The surface that the binder covered on this bacterial heme-binding protein had two parts: a short helix with exposed leucines, flanked by proline-containing loops, and a more polar patch of serine, threonine, basic side chains and open loop backbone. All structures and binding outcomes described here came from calculation, not from experiment.

The target sequence was: MVARDRVRLNLAGAETALDAAKAKAAALGLKSNIAVVDDGGHLLAFARMDGGRPASASTAISKAVSAATFRQESGPLPVKGEPDALLSLGLQNASGGKVTPLKGGIPIVVDGQVVGAIGAGGGTGEQDAEVSRAGVQALIDALTGSK

The starting design, a 77-residue helical minibinder, was: SNPFYDELMREAPKYIAARRRERAGGLSEAEQRRYERIDRRFRRLMLKVASMYEDNGDEDGYLAFLAAFVPILRAIS

Predicted complex (target, then binder):
Amino acid sequence: MVARDRVRLNLAGAETALDAAKAKAAALGLKSNIAVVDDGGHLLAFARMDGGRPASASTAISKAVSAATFRQESGPLPVKGEPDALLSLGLQNASGGKVTPLKGGIPIVVDGQVVGAIGAGGGTGEQDAEVSRAGVQALIDALTGSK
Amino acid sequence: SNPFYDELMREAPKYIAARRRERAGGLSEAEQRRYERIDRRFRRLMLKVASMYEDNGDEDGYLAFLAAFVPILRAIS
């Protein structure tokens, strides 16, 4: 059995998102690590801005992986309707750091499908989310012809 | 410093003990409700710790907290 209606994020799309996210990070005065992954959480594009911390690379990637695979912005997962750190940190530990409850991962949704995600590290959680959202928005604008 | 982290580490032995008693079974309804209050309080405190590091952009603090969390995970497994 196969799915015939899957939309897939390609490298050109990932680079469009990455470039816009870098521009946003620079506008915020950040030296960010930024990752773009496909819908399975596999890396398509990555940049560490000059002066960005190498240790933040895994943080950016894990935020993107979380957003793509949980199909929502990265953040603590709910237990009984409330955000829960025990479940979320347990999953981060069990996955060997592949997922994270940290903010800053934003899913890319095209035609109602999560086709990938962007994650950023180097700022506060909210700053990182702004960086990632700018990348998503630029890709969506390019797909729809918006300016 | 993170005052929520300090509180979490002070409360961890109590939480670990409560979790172990609950897993052993045989709690009364009143004991189960007390456990649930302890569990909810501890989980919410964990969230405050993580959020404080995140709100301050303190990645090193978060990673140290994550590392300190591993023994707690093992103790309640």
């Amino acid at each position: 059995m196969v799915a015939r209606d899957r939309v897939r994020l390609n490298l050109a799309g990932a680079e469009t998102a990455l470039d816009a996210a870098k521009a946003k990070a620079a506008a915020l005065g950040l030296k960010s690590n930024i990752a773009v992954v496909d819908d399975g959480g596999h890396l398509l594009a990555f940049a560490r801005m000059d002066g960005g911390r190498p240790a933040s690379a895994s943080t950016a990637i894990s935020k993107a992986v979380s957003a793509a695979t949980f199909r929502q912005e990265s953040g603590p997962l709910p237990v009984k309707g409330e955000p829960d750190a025990l479940l979320s940190l347990g999953l981060q530990n069990a996955s060997g750091g592949k997922v994270t409850p940290l903010k800053g991962g934003i899913p890319i949704v095209v035609d109602g499908q999560v086709v990938g995600a962007i994650g950023a590290g180097g700022g506060t959680g909210e700053q990182d989310a702004e960086v990632s959202r700018a990348g998503v928005q630029a890709l969506i604008d390019a797909l729809t012809g918006s300016k | 410093s993170n005052p929520f982290y300090d509180e979490l580490m002070r409360e961890a032995p109590k939480y670990i003990a409560a979790r172990r008693r609950e897993r052993a079974g045989g709690l009364s309804e009143a004991e189960q409700r007390r456990y649930e209050r302890i569990d909810r309080r501890f989980r919410r405190l964990m969230l405050k710790v993580a959020s404080m590091y995140e709100d301050n952009g303190d990645e090193d603090g978060y990673l140290a907290f994550l590392a300190a969390f591993v023994p707690i995970l093992r103790a309640i497994s």

Binder helices 2 and 3 laid hydrophobic side chains around target L86 and L89, while the binder's acidic E54, E59 and D60 faced the polar patch.

The first step, E54D in helix 2, was predicted to stabilize the complex greatly. Like the glutamate, the aspartate lay against target L102 and K103 and hydrogen-bonded to the backbones of K103 and G125, though it no longer packed against G125. Elsewhere, binder Y15 reached target L86 and binder Y62 reached target P101. The shorter side chain may have let the binder seat more closely. This variant became the working design.

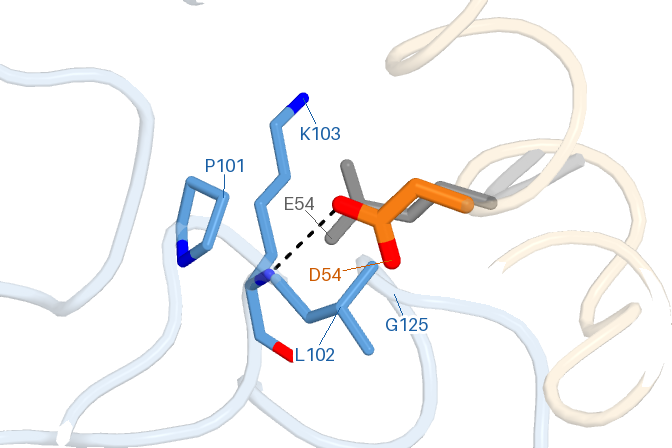
E54D is shown beside target P101, L102, K103 and G125, with the old side chain gray, the new one orange and target residues blue. Only one of the repeated predictions is pictured each time, with dashes for its possible hydrogen bonds; some don't hold up in repeat predictions, and the text doesn't count them.

E59D, in helix 3, left the score about level and was not kept. The glutamate had formed a salt bridge with target R53 and a hydrogen bond to S56. The aspartate gave up the bridge but hydrogen-bonded to both S56 and T59 of the target, plausibly an even trade.

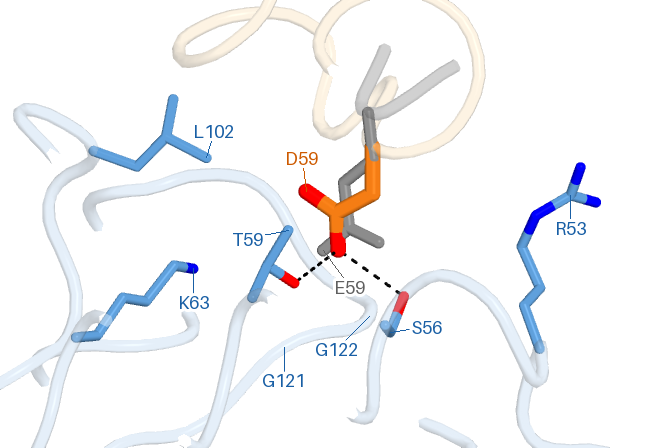
E59D is shown among target R53, S56, T59 and K63.

The next step, L66M in helix 3, was inferior by the score. Methionine touched target L89 and Q92 just as leucine had, but binder F69 lost its contact with target L86. The longer, more flexible chain may have disturbed the packing nearby.

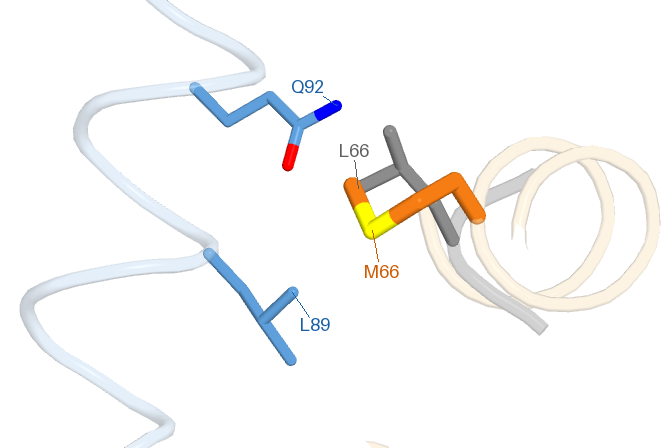
L66M is shown with target L89 and Q92.

A turn further along, V70A was predicted to destabilize the complex. Either residue only grazed target N93, so the local contacts explained little. Binder Y15 and F69 came away from target L86, and binder L66 from target L89, losses that perhaps outweighed gains such as a salt bridge from binder E59 to target K63.

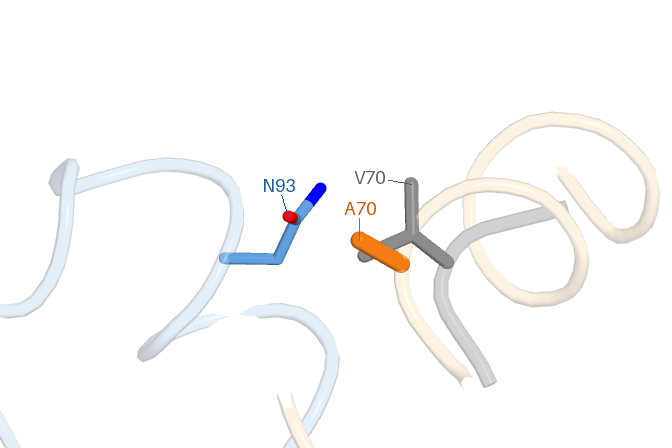
V70A is shown next to target N93.

Combining E59D, V70A and I76L in helix 3 made no appreciable difference to the score, and the working design stayed as it was. Binder D59 again hydrogen-bonded to target S56 and T59, while L76 only brushed the target's L86, where isoleucine had rested. Binder L63 gained contacts with target A55 and T59. Something apparently offset the cost of V70A, but this step could not say what.

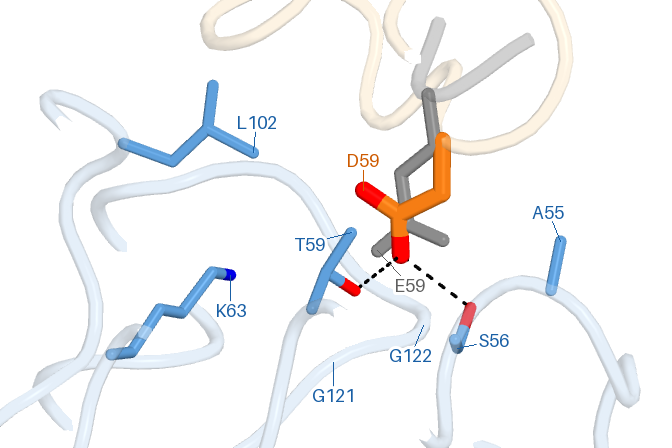
E59D is shown with target A55, S56, T59 and K63.

R43K, in helix 2, gave an inferior score. Arginine had lain along target D84 and L86 and formed a salt bridge with D84, whereas lysine retained only the L86 contact. The charge was unchanged, so the reach and broad guanidinium group of arginine were probably what suited this site.

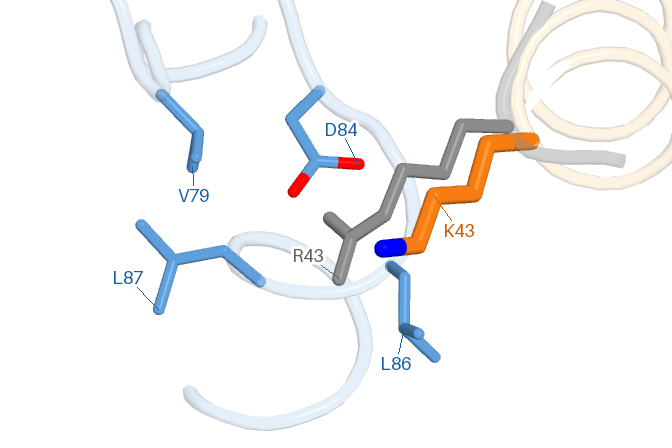
R43K is shown near target V79, D84, L86 and L87.

With Y62M, in helix 3, the prediction was a strongly destabilized complex. The tyrosine had spanned target L89, Q92, P101 and L102 and hydrogen-bonded to Q92. Methionine held on to P101 and L102 but let go of the target helix, suggesting that a broad, rigid ring was needed to engage helix and loop together.

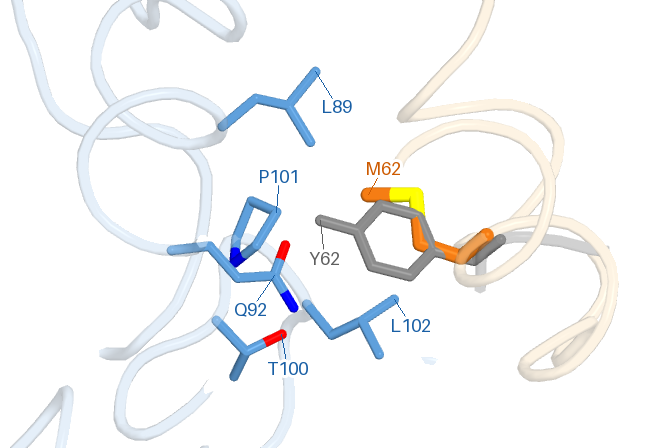
Y62M is shown among target L89, Q92, P101 and L102.

The triple mutation M46R, E59Q and L73Y was far inferior by the score. The binder could not be placed reliably, so its new contacts were unknown. Previously, M46 in helix 2 had covered target A85 and L86, E59 had paired with target R53, and L73 in helix 3 had rested on target G90 and N93. A charge on a hydrophobic patch, a lost ion pair or a bulkier ring could each have contributed.

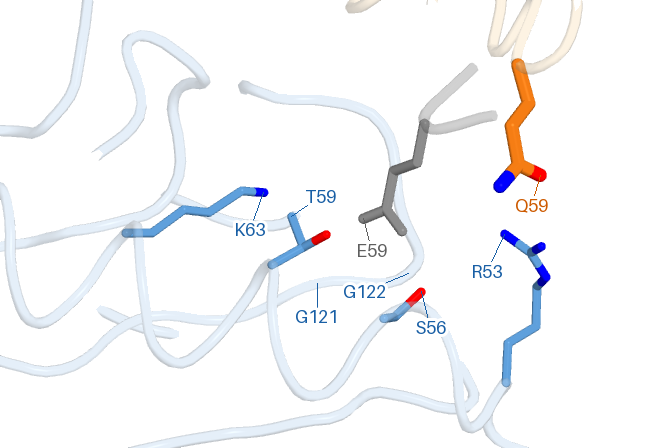
E59Q is shown near target R53, S56, T59 and K63, with the variant laid onto the earlier design's pose.

Together, Y15L in helix 1 and E59G and L66V in helix 3 were predicted to destabilize the complex severely. L15 no longer reached target L86, G59 lost the polar links to target R53 and S56, and V66 kept target L89 but not Q92. The whole binder shifted, and its D54 exchanged the hydrogen bond to the target's K103 backbone for a salt bridge with K63. No single mutation could be blamed.

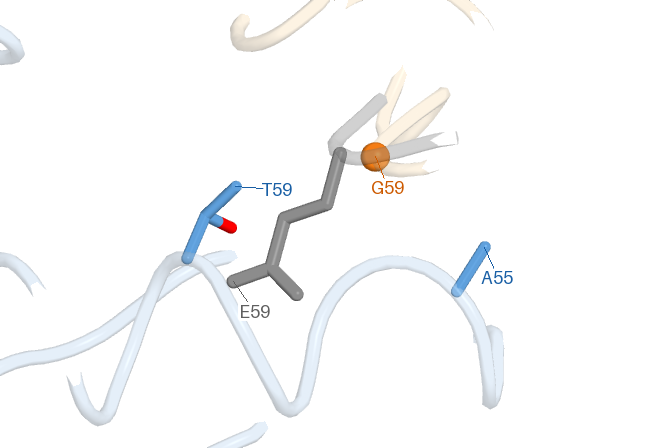
E59G is shown beside target A55 and T59, with the old binder laid onto the new pose.

M46L, in helix 2, was superior by the score. Leucine preserved the methionine's contacts with target A85 and L86 and added L89, which binder L66 ceased to touch. Its compact, branched shape probably fitted better between the target leucines. The working design now carried E54D and M46L.

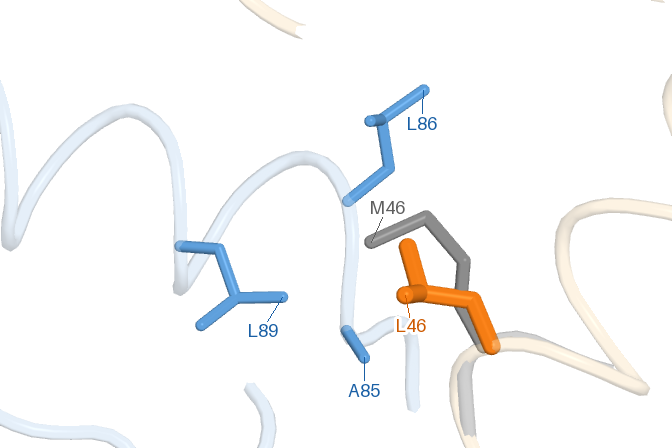
M46L is shown with target A85, L86 and L89.

A step combining L46F, D54I and E59F scored as far inferior. No trustworthy arrangement of the complex emerged, leaving only the old contacts to reason from. The mutations enlarged the residue facing target A85, L86 and L89, and put hydrophobic groups where acids had met the target's K103 backbone, R53 and S56. Both crowding and lost polar pairing were plausible causes.

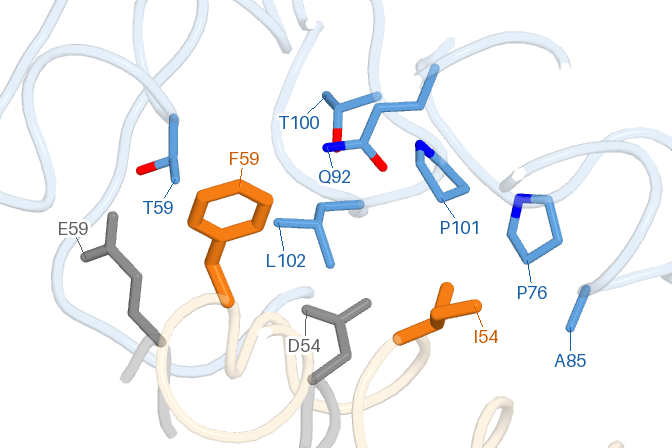
D54I and E59F are shown with target residues including T59, T100, P101 and L102.

Next came L73H, which was predicted to destabilize the complex. Leucine had covered target G90 and N93, but histidine touched only G90, and binder Y15 lost target L86. A glycine leaves a shallow hollow on a helix face, and an aliphatic side chain probably filled this one better than a polar ring.

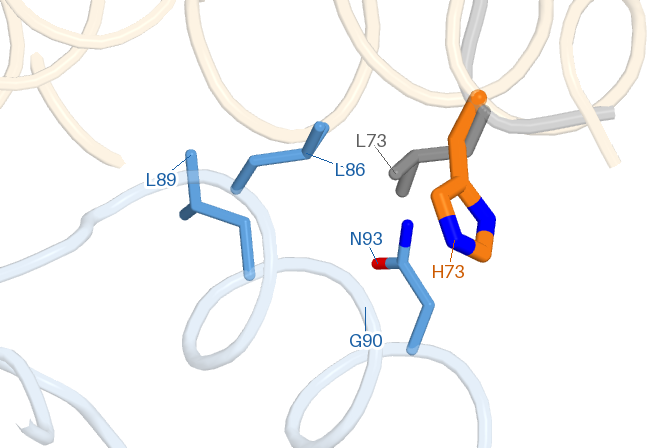
L73H is shown beside target L86, L89, G90 and N93.

The variant with D54T and D55E in helix 2 and R74K in helix 3 was inferior to the working design by the score. T54 retained the hydrogen bonds to the backbones of target K103 and G125 but lost the packing against L102 and K103. Binder position 55 still only skimmed target T124, and position 74 had no consistent partner before or after. The threonine made the most visible change, although its effect was not isolated.

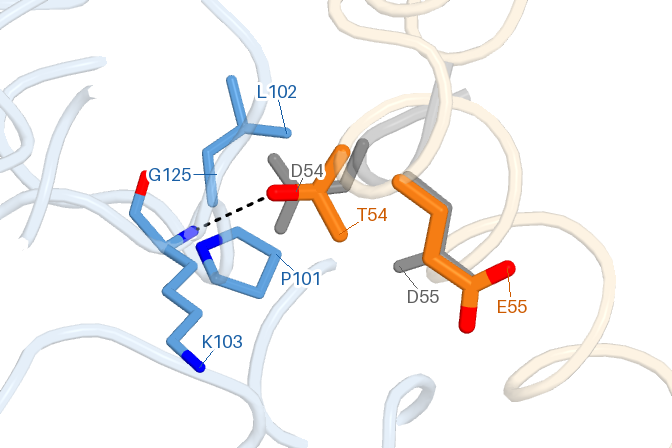
D54T and D55E are shown near target P101, L102, K103 and G125.

For L46W, a large destabilization of the complex was predicted. Tryptophan still met target L86 and L89 but lost A85. The indole was presumably too big to settle where leucine had fitted.

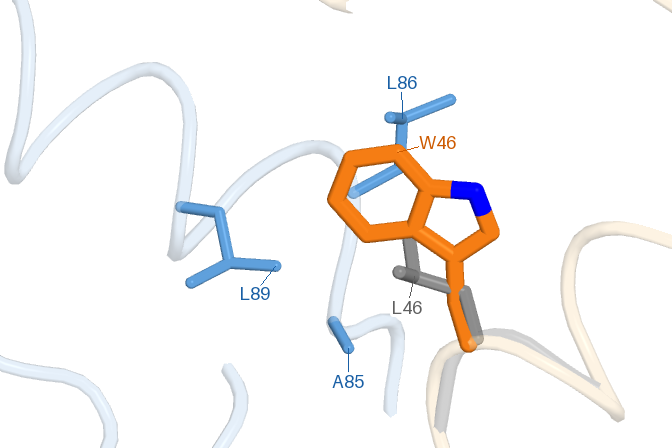
L46W is shown with target A85, L86 and L89.

D55T was essentially neutral by the score and was not adopted. Threonine, like aspartate, made only glancing contact with target T124. Binder D54 picked up some packing against target G125, to no evident benefit.

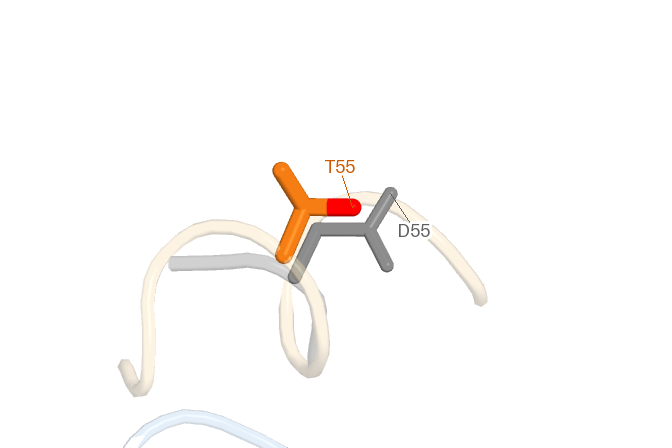
D55T is shown with no target residue close enough to be drawn.

Trimming the same side chain with D55A also left the score about where it was, and the working design kept its aspartate. The marginal contact with target T124 persisted, so this position appeared to sit at the rim, where its charge mattered little.

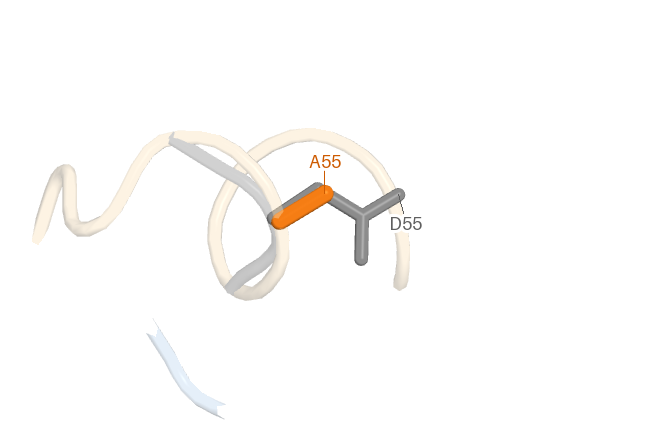
D55A is shown alone, as no target residue lay near enough to draw.

A50V in helix 2, together with Y62F and L66A in helix 3, was predicted to stabilize the complex. Where alanine had scarcely reached target A85, V50 packed against both A85 and P101. F62 retained the tyrosine's packing partners without the hydrogen bond to target Q92, which suggested that the ring mattered more than the hydroxyl. A66 largely withdrew from target Q92. Meanwhile, binder E59 moved its salt bridge from target R53 to K63, and binder F65 lost target L89. Better filling by the valine was a reasonable explanation, but none of the three mutations was tested alone. All were carried into the working design.

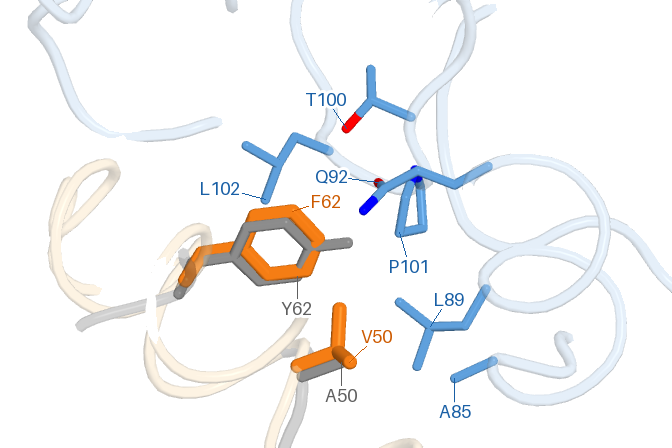
Y62F and A50V are shown among target A85, L89, Q92, P101 and L102.

On that background, D54S produced no clear change in the score and was not kept. Serine lost the packing against target L102 and K103 but maintained the hydrogen bonds to the K103 and G125 backbones. That packing therefore seemed dispensable here, and its loss alone was unlikely to explain the earlier threonine-containing variant.

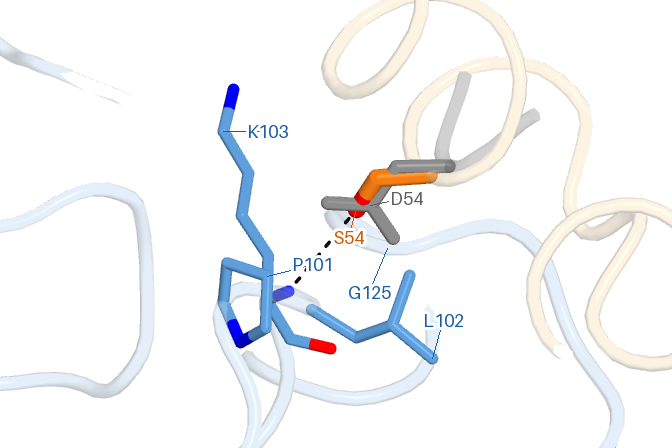
D54S is shown beside target P101, L102, K103 and G125.

The best design overall carried M46L, A50V, E54D, Y62F and L66A. It was far superior to the start by the score, and its interface was predicted with confidence.

Its sequence was: SNPFYDELMREAPKYIAARRRERAGGLSEAEQRRYERIDRRFRRLLLKVVSMYDDNGDEDGFLAFAAAFVPILRAIS

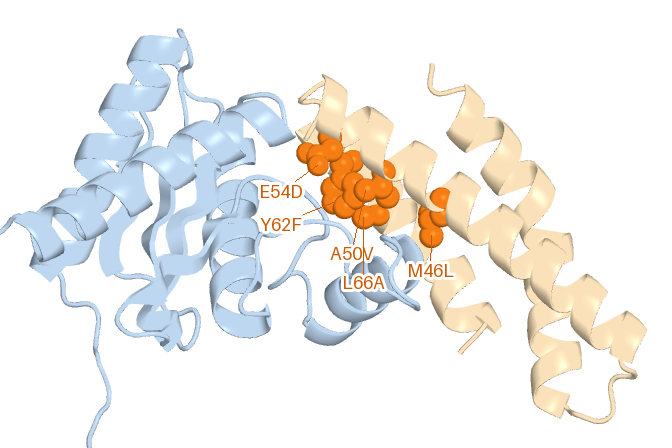
The whole final complex is shown with the target pale blue, the binder pale orange and the side chains that differ from the start as orange spheres.

Taken together, the predictions favored a closely fitted hydrophobic cover over the target helix bearing A85, L86 and L89. On the binder, that meant leucine at 46, an aromatic ring at 62 to span from this helix to target P101 and L102, and leucine at 73 over target G90 and N93. Binder Y15, L47, V50, F69, V70 and I76 completed the cover.

Among the polar positions, the predictions favored arginine at binder 43 to pair with target D84, and a short residue, aspartate or serine, at binder 54 against the target's K103 and G125 backbones. Either acid served at binder 59 beside target S56 and T59, binder D60 paired with target R53, and binder 55 tolerated threonine or alanine. The binder changes they argued against were tryptophan at 46, the longer glutamate at 54, methionine at 62 or 66, lysine at 43, alanine at 70 and histidine at 73, along with combinations that removed the acid at 59 while also altering the hydrophobic face.